Engineer: How does a binder grip a surface where small hydrophobic patches lie among charges of both signs? The target is a DUF4180 domain-containing protein from Burkholderiales, and its partner is a 92-residue helical minibinder.

Target sequence: MRSVIIPMGTVRILHCPAQEGRIASEGDTDSLLSAAWEHCAQLVAIDASCLDESFFQLSSGLAGRLVQRFVNYRMPLAILGQLGRHLDASRALSDYVRESNHGNAVWFLDRFADLESRLGSDVLAPRRPLR

Starting binder: SRMSRAEIISVMEVMLDRAYAAGEEEFDELIEEFKKAKTKKEKKKVIKKLVKKYGNAYEGKGEQLLKDLEEDGDEEVDIVEEVIKRFIEYNQ

Predicted starting complex, target first:
Amino acid sequence: MRSVIIPMGTVRILHCPAQEGRIASEGDTDSLLSAAWEHCAQLVAIDASCLDESFFQLSSGLAGRLVQRFVNYRMPLAILGQLGRHLDASRALSDYVRESNHGNAVWFLDRFADLESRLGSDVLAPRRPLR
Amino acid sequence: SRMSRAEIISVMEVMLDRAYAAGEEEFDELIEEFKKAKTKKEKKKVIKKLVKKYGNAYEGKGEQLLKDLEEDGDEEVDIVEEVIKRFIEYNQ
């Protein structure tokens, strides 16, 4: 999985850009978390096109397993991209996305600027960045 | 030394999104200039303007992309064109 560190104020984000990866397993998730740890990332942002289609079929269990791994390692996760067709096709996914966006474990956002907006006020207030 | 495909896509995606969110008229003008560009040379010229104007604050990766574009940058232009086209499509 190829990814890049993007700094946002005091926060280092590990960004997996559009069409640059495929995440379909816990092994893929663990590789990503390992890279985040190695590069001192405080959040992982994944373009939705990097996720296997089964992620958006909640009955597959992939979303639950992936997000639980990020929670266990205390690594906040953002999924970026327009999900319109998936949300239109699945009320369960729509509910899951809405509930997730009210929490702090995973956020589903349309674009990177939305992530910056959501974190900007909190990030600008926190302690100084680690060295 | 040369930026990877993933690095180029990531920097360009974030850069375009930040510039779009800022709402600057010059950014809109450069996007329109890109739409009118017909040759790779013309597209490279616009891409260099975009990166020069908006490519700071990426730990030197904007500067590296400019260098790569000057040094037989045909592949880089193709990658950036894909990103800009996707950006335009998503923001219509």

Analyst: Burying nonpolar surface generally helps, while burying an unpaired charge is costly. Every structure and binding outcome here is computed, with nothing measured. Swaps are always in the binder, and each design is compared with the working design, the best so far.

Engineer: Take S10L/E13Q/N91Q. S10 touches target V4 and P17 and hydrogen-bonds to target H15. E13 bonds to the backbone of target A18, and N91 to target R111. What is the predicted effect?

Analyst: Decline. No reliable binding arrangement emerges. Leucine cannot make serine's hydrogen bond and may crowd the site, though the other swaps could contribute.

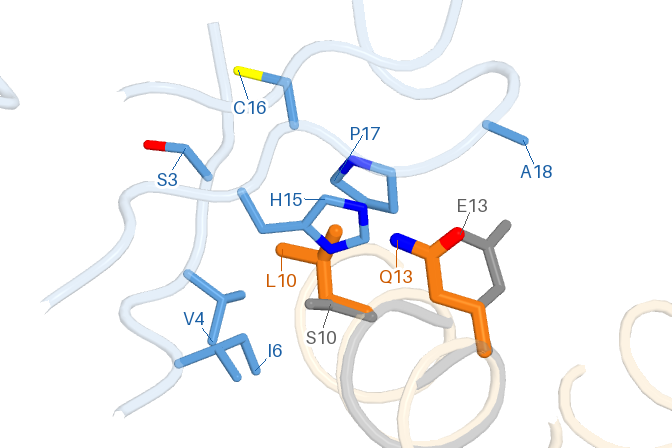
S10L/E13Q overlaid on the earlier pose near target H15, P17 and A18, with old side chains gray, new ones orange and target residues blue. In every panel, a dashed line is a polar contact in that particular model; the text counts only contacts that most of the models share.

Engineer: How does S4T/E7Y/D17T look? S4 has no regular partner, and E7 rests on target V4. D17 forms a salt bridge with target R111 and bonds to the backbone of target A113.

Analyst: Poor; predicted binding deteriorates sharply. The binder's placement is uncertain. Threonine removes the charge facing target R111, and tyrosine may be too bulky at position 7.

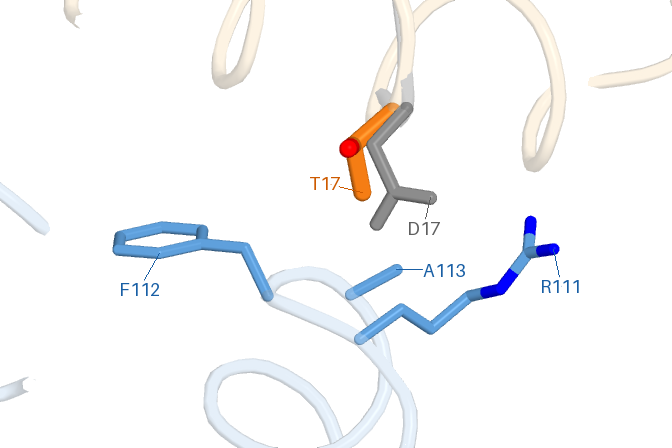
D17T overlaid on the earlier pose beside target R111, F112 and A113.

Engineer: True or false: D17A/N91V boosts affinity. Both original side chains make polar contacts with target R111.

Analyst: False; expected affinity goes far down, with no dependable pose. Neither new side chain can hydrogen-bond, so that arginine presumably loses two partners together.

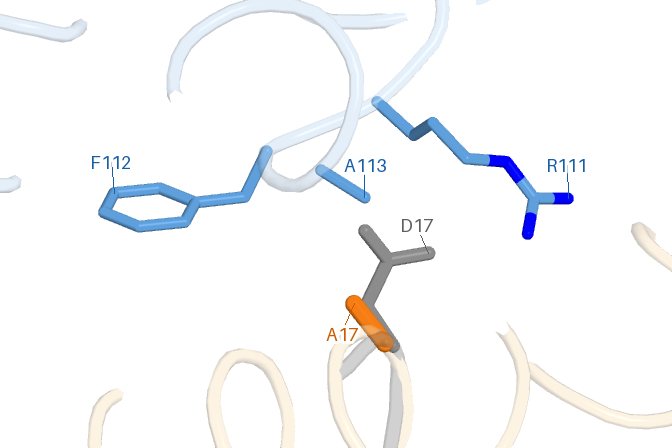
D17A overlaid on the earlier pose near target R111 and A113.

Engineer: Give me the expected outcome of V14F/A57L/K61I. V14, on helix 1, sits against target I6 and F112. Loop residue A57 grazes target P7, and K61 grazes target V4.

Analyst: Likely much impaired. The complex is too uncertain to assign contacts. Phenylalanine may overfill a space that suits valine, but its effect is not isolated.

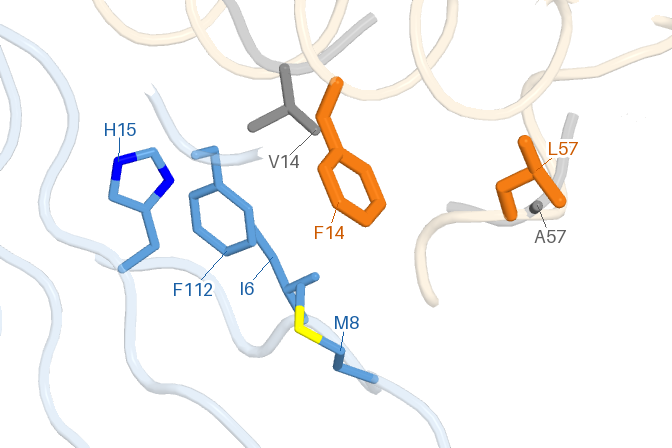
V14F/A57L with target I6, M8, H15 and F112.

Engineer: Does I9F/D17W/E59V help or harm? I9 lies against target P17 and E20, D17 pairs with target R111, and E59, on helix 4, touches target P7 and pairs with target R12.

Analyst: It harms predicted binding badly, leaving no clear docking position. Two acids that made salt bridges are gone, and the large rings may keep helix 1 from seating.

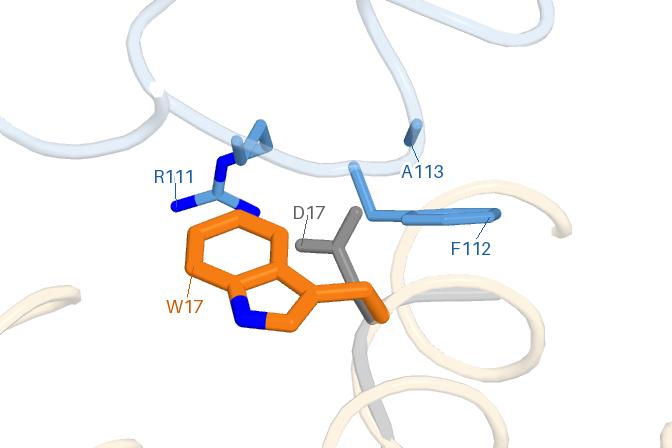
D17W overlaid on the earlier pose by target R111, F112 and A113.

Engineer: What happens to affinity with A6E/D17R? A6 touches target R2, while D17 meets target R111 and A113.

Analyst: Modelled affinity falls steeply, and the pose is unresolved. Arginine at position 17 probably repels target R111, and any attraction between the new glutamate and target R2 seems insufficient to compensate.

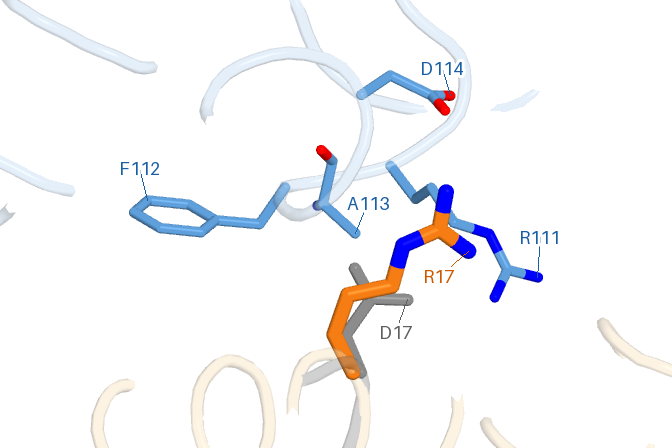
D17R overlaid on the earlier pose near target R111, A113 and D114.

Engineer: Give me a word for R5K/A6E/E7R. At the start of helix 1, R5 pairs with target E20, and A6 and E7 touch target R2 and V4 respectively.

Analyst: Decline, and the predicted drop is large. No trustworthy arrangement appears even with D17 intact, suggesting that this end of the helix is sensitive too.

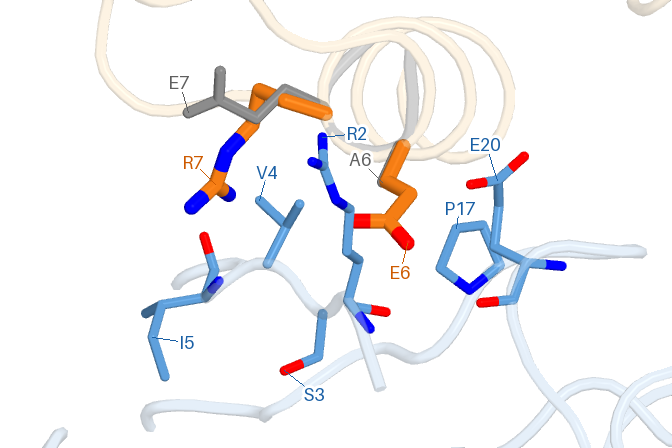
A6E/E7R overlaid on the earlier pose beside target R2, V4 and E20.

Engineer: How does A6D/D17K look, again changing the alanine against target R2 and the aspartate paired with target R111?

Analyst: Poor; computed binding is far weaker, with no settled placement. Lysine plausibly brings the same repulsion as arginine. Every design replacing D17 so far fares badly, although each carries other swaps.

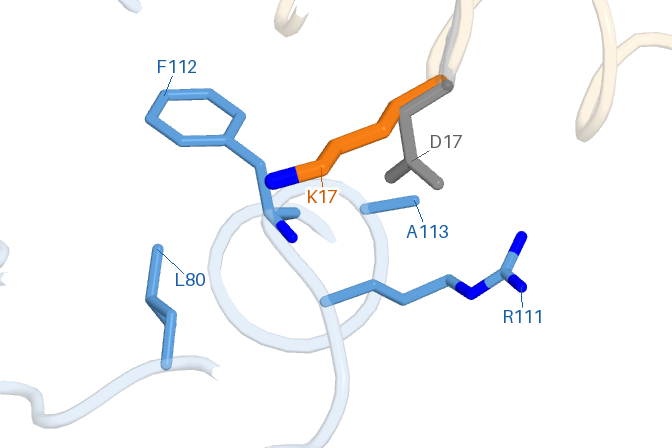
D17K overlaid on the earlier pose near target L80, R111 and F112.

Engineer: True or false: I9K/E13Q/Y20E raises affinity. I9 contacts target P17 and E20. E13 bonds to target A18 but sits near the like charge of target D47. Y20 leans on target R111.

Analyst: True, predicted affinity goes up, and this becomes the working design. K9 keeps the packing, adding a salt bridge to target E20 and a bond to the backbone of target A18. Q13 makes only glancing contacts, and binder E20 pairs with target R111.

Neutralizing position 13 may relieve repulsion and help R86, on helix 5, form its new salt bridge with target D47. E13Q also appears in an earlier losing design, so it is no guarantee alone. Meanwhile D17 and E59 lose their salt bridges, and D17 its bond to target A113, so those links appear dispensable here.

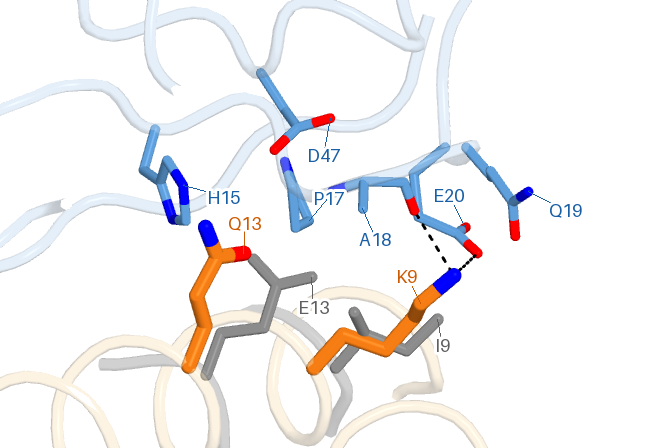
I9K/E13Q with target P17, A18, E20 and D47.

Engineer: What do you expect from G60E/Y90R? G60, on helix 4, has no lasting target contact, and Y90, on helix 5, rests against target Q82.

Analyst: Likely improved binding, so both swaps carry forward. E60 finds no steady partner, and R90 only brushes target Q82, D110 and R111. These contacts do not explain the gain.

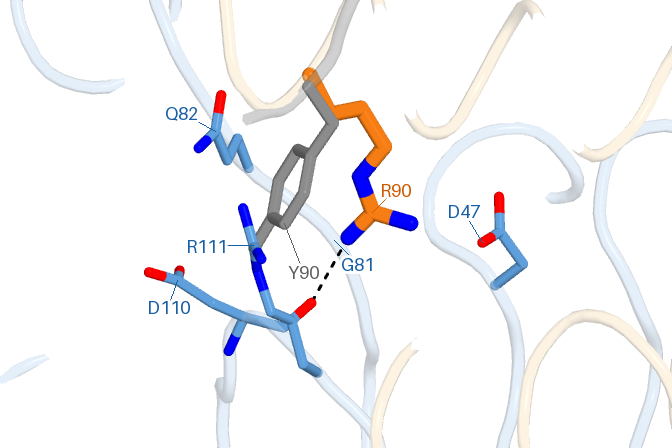
Y90R beside target Q82, D110 and R111.

Engineer: Tell me plainly whether Q13M/K61Y helps or harms. In the working design Q13 now lies against target F112, while K61 makes no consistent contact.

Analyst: It harms modelled binding greatly. M13 hardly reaches target F112, and Y61 only skims target V4 and I5. Polar glutamine may better suit a spot bordered by target H15 and D47, though the tyrosine could also be responsible.

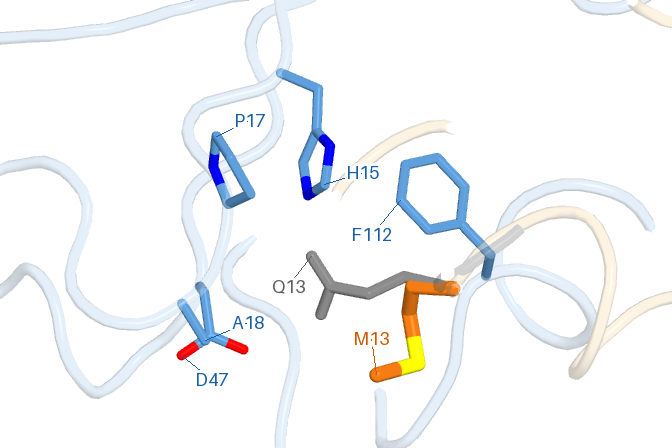
Q13M among target H15, D47 and F112.

Engineer: What does K9M/E59P/F87L do to affinity? K9 engages target P17, A18 and E20. E59 has no steady partner now, and F87 grazes target R111.

Analyst: Predicted affinity rises, and all three join the working design. M9 gives up the salt bridge and hydrogen bond but lies across target P17, A18 and E20. A long, flexible chain may matter more there than charge. P59 and L87 make no stable target contacts, yet could contribute through the binder's shape.

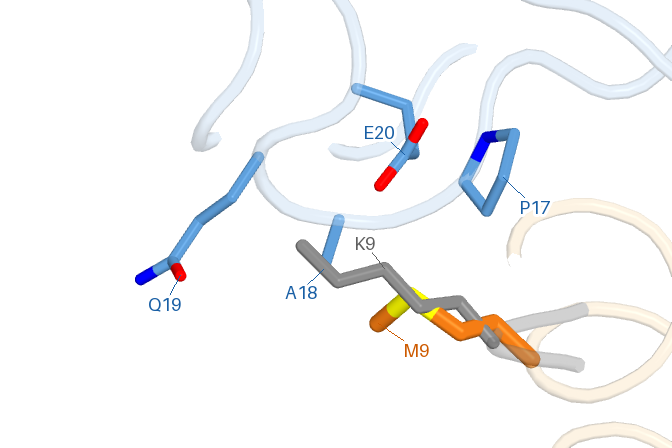
K9M with target P17, A18 and E20.

Engineer: Sum up R5Y/Q13E/L66K. R5 pairs with target E20, Q13 touches target F112, and L66 has no regular target contact.

Analyst: Decline, predicted to be severe. The binder shifts, with Y5 meeting target R2 and the old salt bridge gone. E13 regains its bond to target A18 but probably pays for approaching target D47. M9 also loses target E20, and binder Y58 loses its bond to the backbone of target P7.

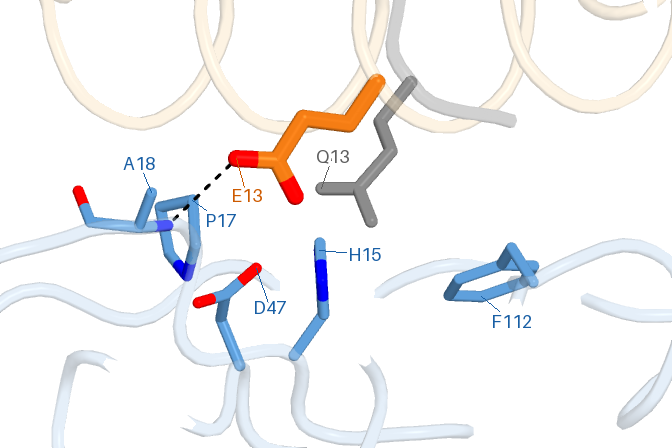
Q13E near target H15, P17, A18 and D47.

Engineer: How does V11P/R90P look? V11 lightly touches target I6, and R90 now rests on target Q82 and R111.

Analyst: Poor; expected binding deteriorates heavily, without a credible pose. Both positions are helical, and proline lacks the backbone hydrogen that a helix uses, so distortion is plausible, especially in the middle of helix 1.

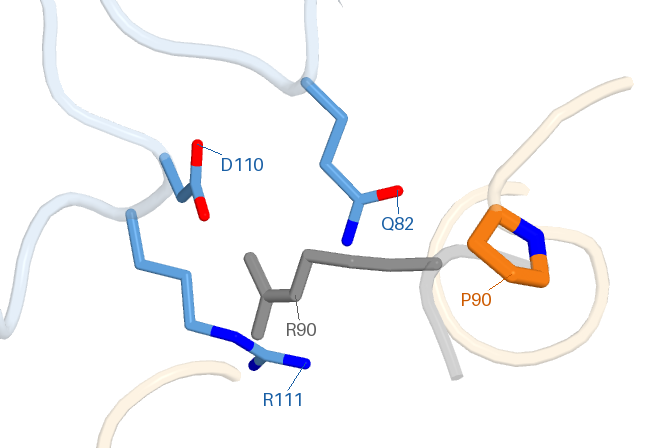
R90P beside target Q82, D110 and R111.

Engineer: True or false: E63Q/R86Q strengthens binding. E63 has no steady target partner, while R86 touches target A18 and forms a salt bridge with target D47.

Analyst: False; computed affinity goes down sharply. Q86 just grazes target A18, and Q63 remains unengaged. The missing salt bridge is the likeliest cause, although the swaps are not separated.

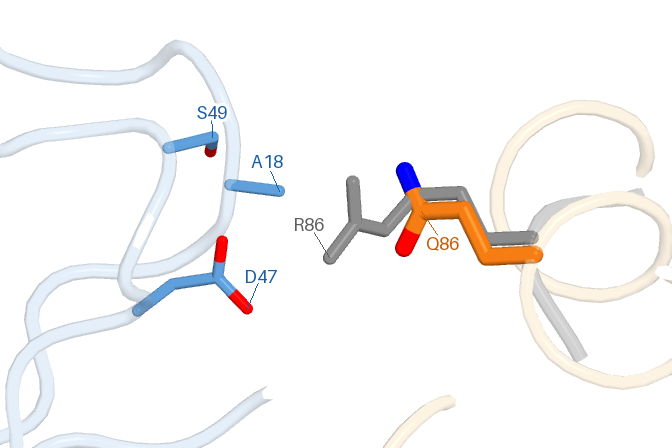
R86Q with target A18, D47 and S49.

Engineer: What is the expected result of M9F/L66P? M9 covers target P17, A18 and E20, and L66 sits in helix 4 without a lasting target contact.

Analyst: Likely far weaker than the working design. F9 retains only target P17 and A18. E60 gains contact with target P7, but Y58 loses its hydrogen bond there. A rigid ring may fit less well than methionine, and proline may bend helix 4.

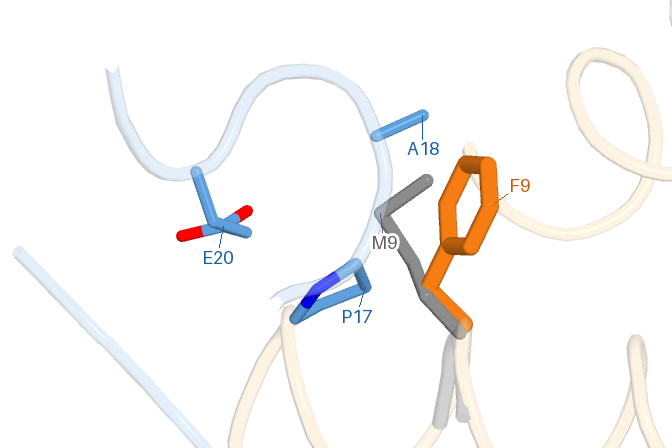
M9F near target P17, A18 and E20.

Engineer: Does E7D/R18L/Y58F help or harm? E7 touches target V4, and R18 pairs with target E116. Y58, in a loop, rests on target I6 and P7 and bonds to the latter's backbone.

Analyst: It harms predicted binding substantially, and no firm pose emerges. Each swap removes something potentially useful: reach at position 7, positive charge at 18 and the hydroxyl at 58.

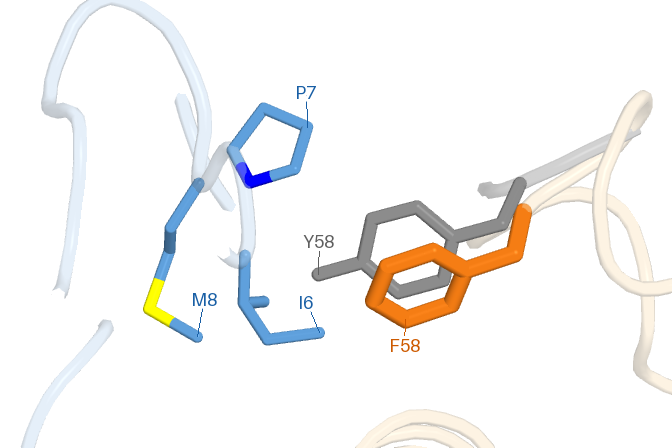
Y58F overlaid on the earlier pose by target I6, P7 and M8.

Engineer: What happens with E20D/A57K/K61A? Binder E20 pairs with target R111, and the other two have no consistent target contacts.

Analyst: Modelled affinity holds about steady, and the working design stays unchanged. D20 keeps the salt bridge, suggesting either acid can serve. K57 and A61 stay unengaged, while M9 loses contact with target E20.

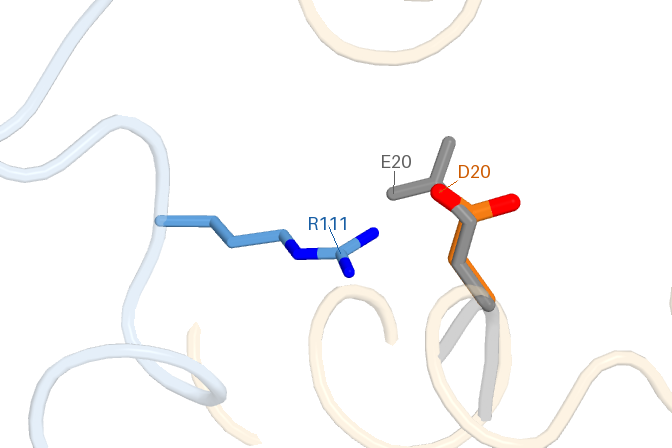
E20D beside target R111.

Engineer: Which design comes out best overall?

Analyst: The one carrying I9M/E13Q/Y20E/E59P/G60E/F87L/Y90R. Its predicted binding is far better than the starting binder's, and its interface is modelled with confidence.

Final sequence: SRMSRAEIMSVMQVMLDRAEAAGEEEFDELIEEFKKAKTKKEKKKVIKKLVKKYGNAYPEKGEQLLKDLEEDGDEEVDIVEEVIKRLIERNQ

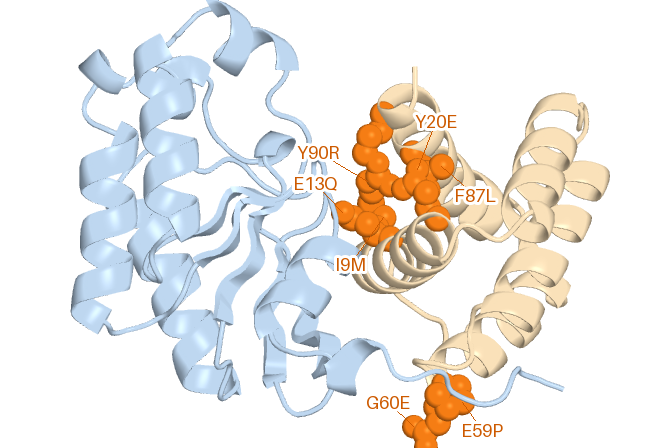
The whole final complex, with the target pale blue, the binder pale orange and side chains that differ from the start as orange spheres.

Engineer: What does this target want from a binder?

Analyst: The predictions favor an interface carried by helix 1, though grouped swaps make individual preferences tentative. Flexible M9 spans target P17, A18 and E20, small S10 bonds to target H15, and E7 rests on target V4. Neutral Q13 and compact V14 meet target F112, whose backbone bonds to D17. From the loop, Y58 covers target I6 and hydrogen-bonds to target P7.

Around that center they favor complementary charges: R5 against target E20, R18 against target E116, R86 against target D47, and either acid at position 20 against target R111. R90 adds packing on target Q82 and R111. They disfavor bulky rings at 9, 14 and 17, positive charge at 17, an acid at 13, and proline at helical positions 11, 66 and 90.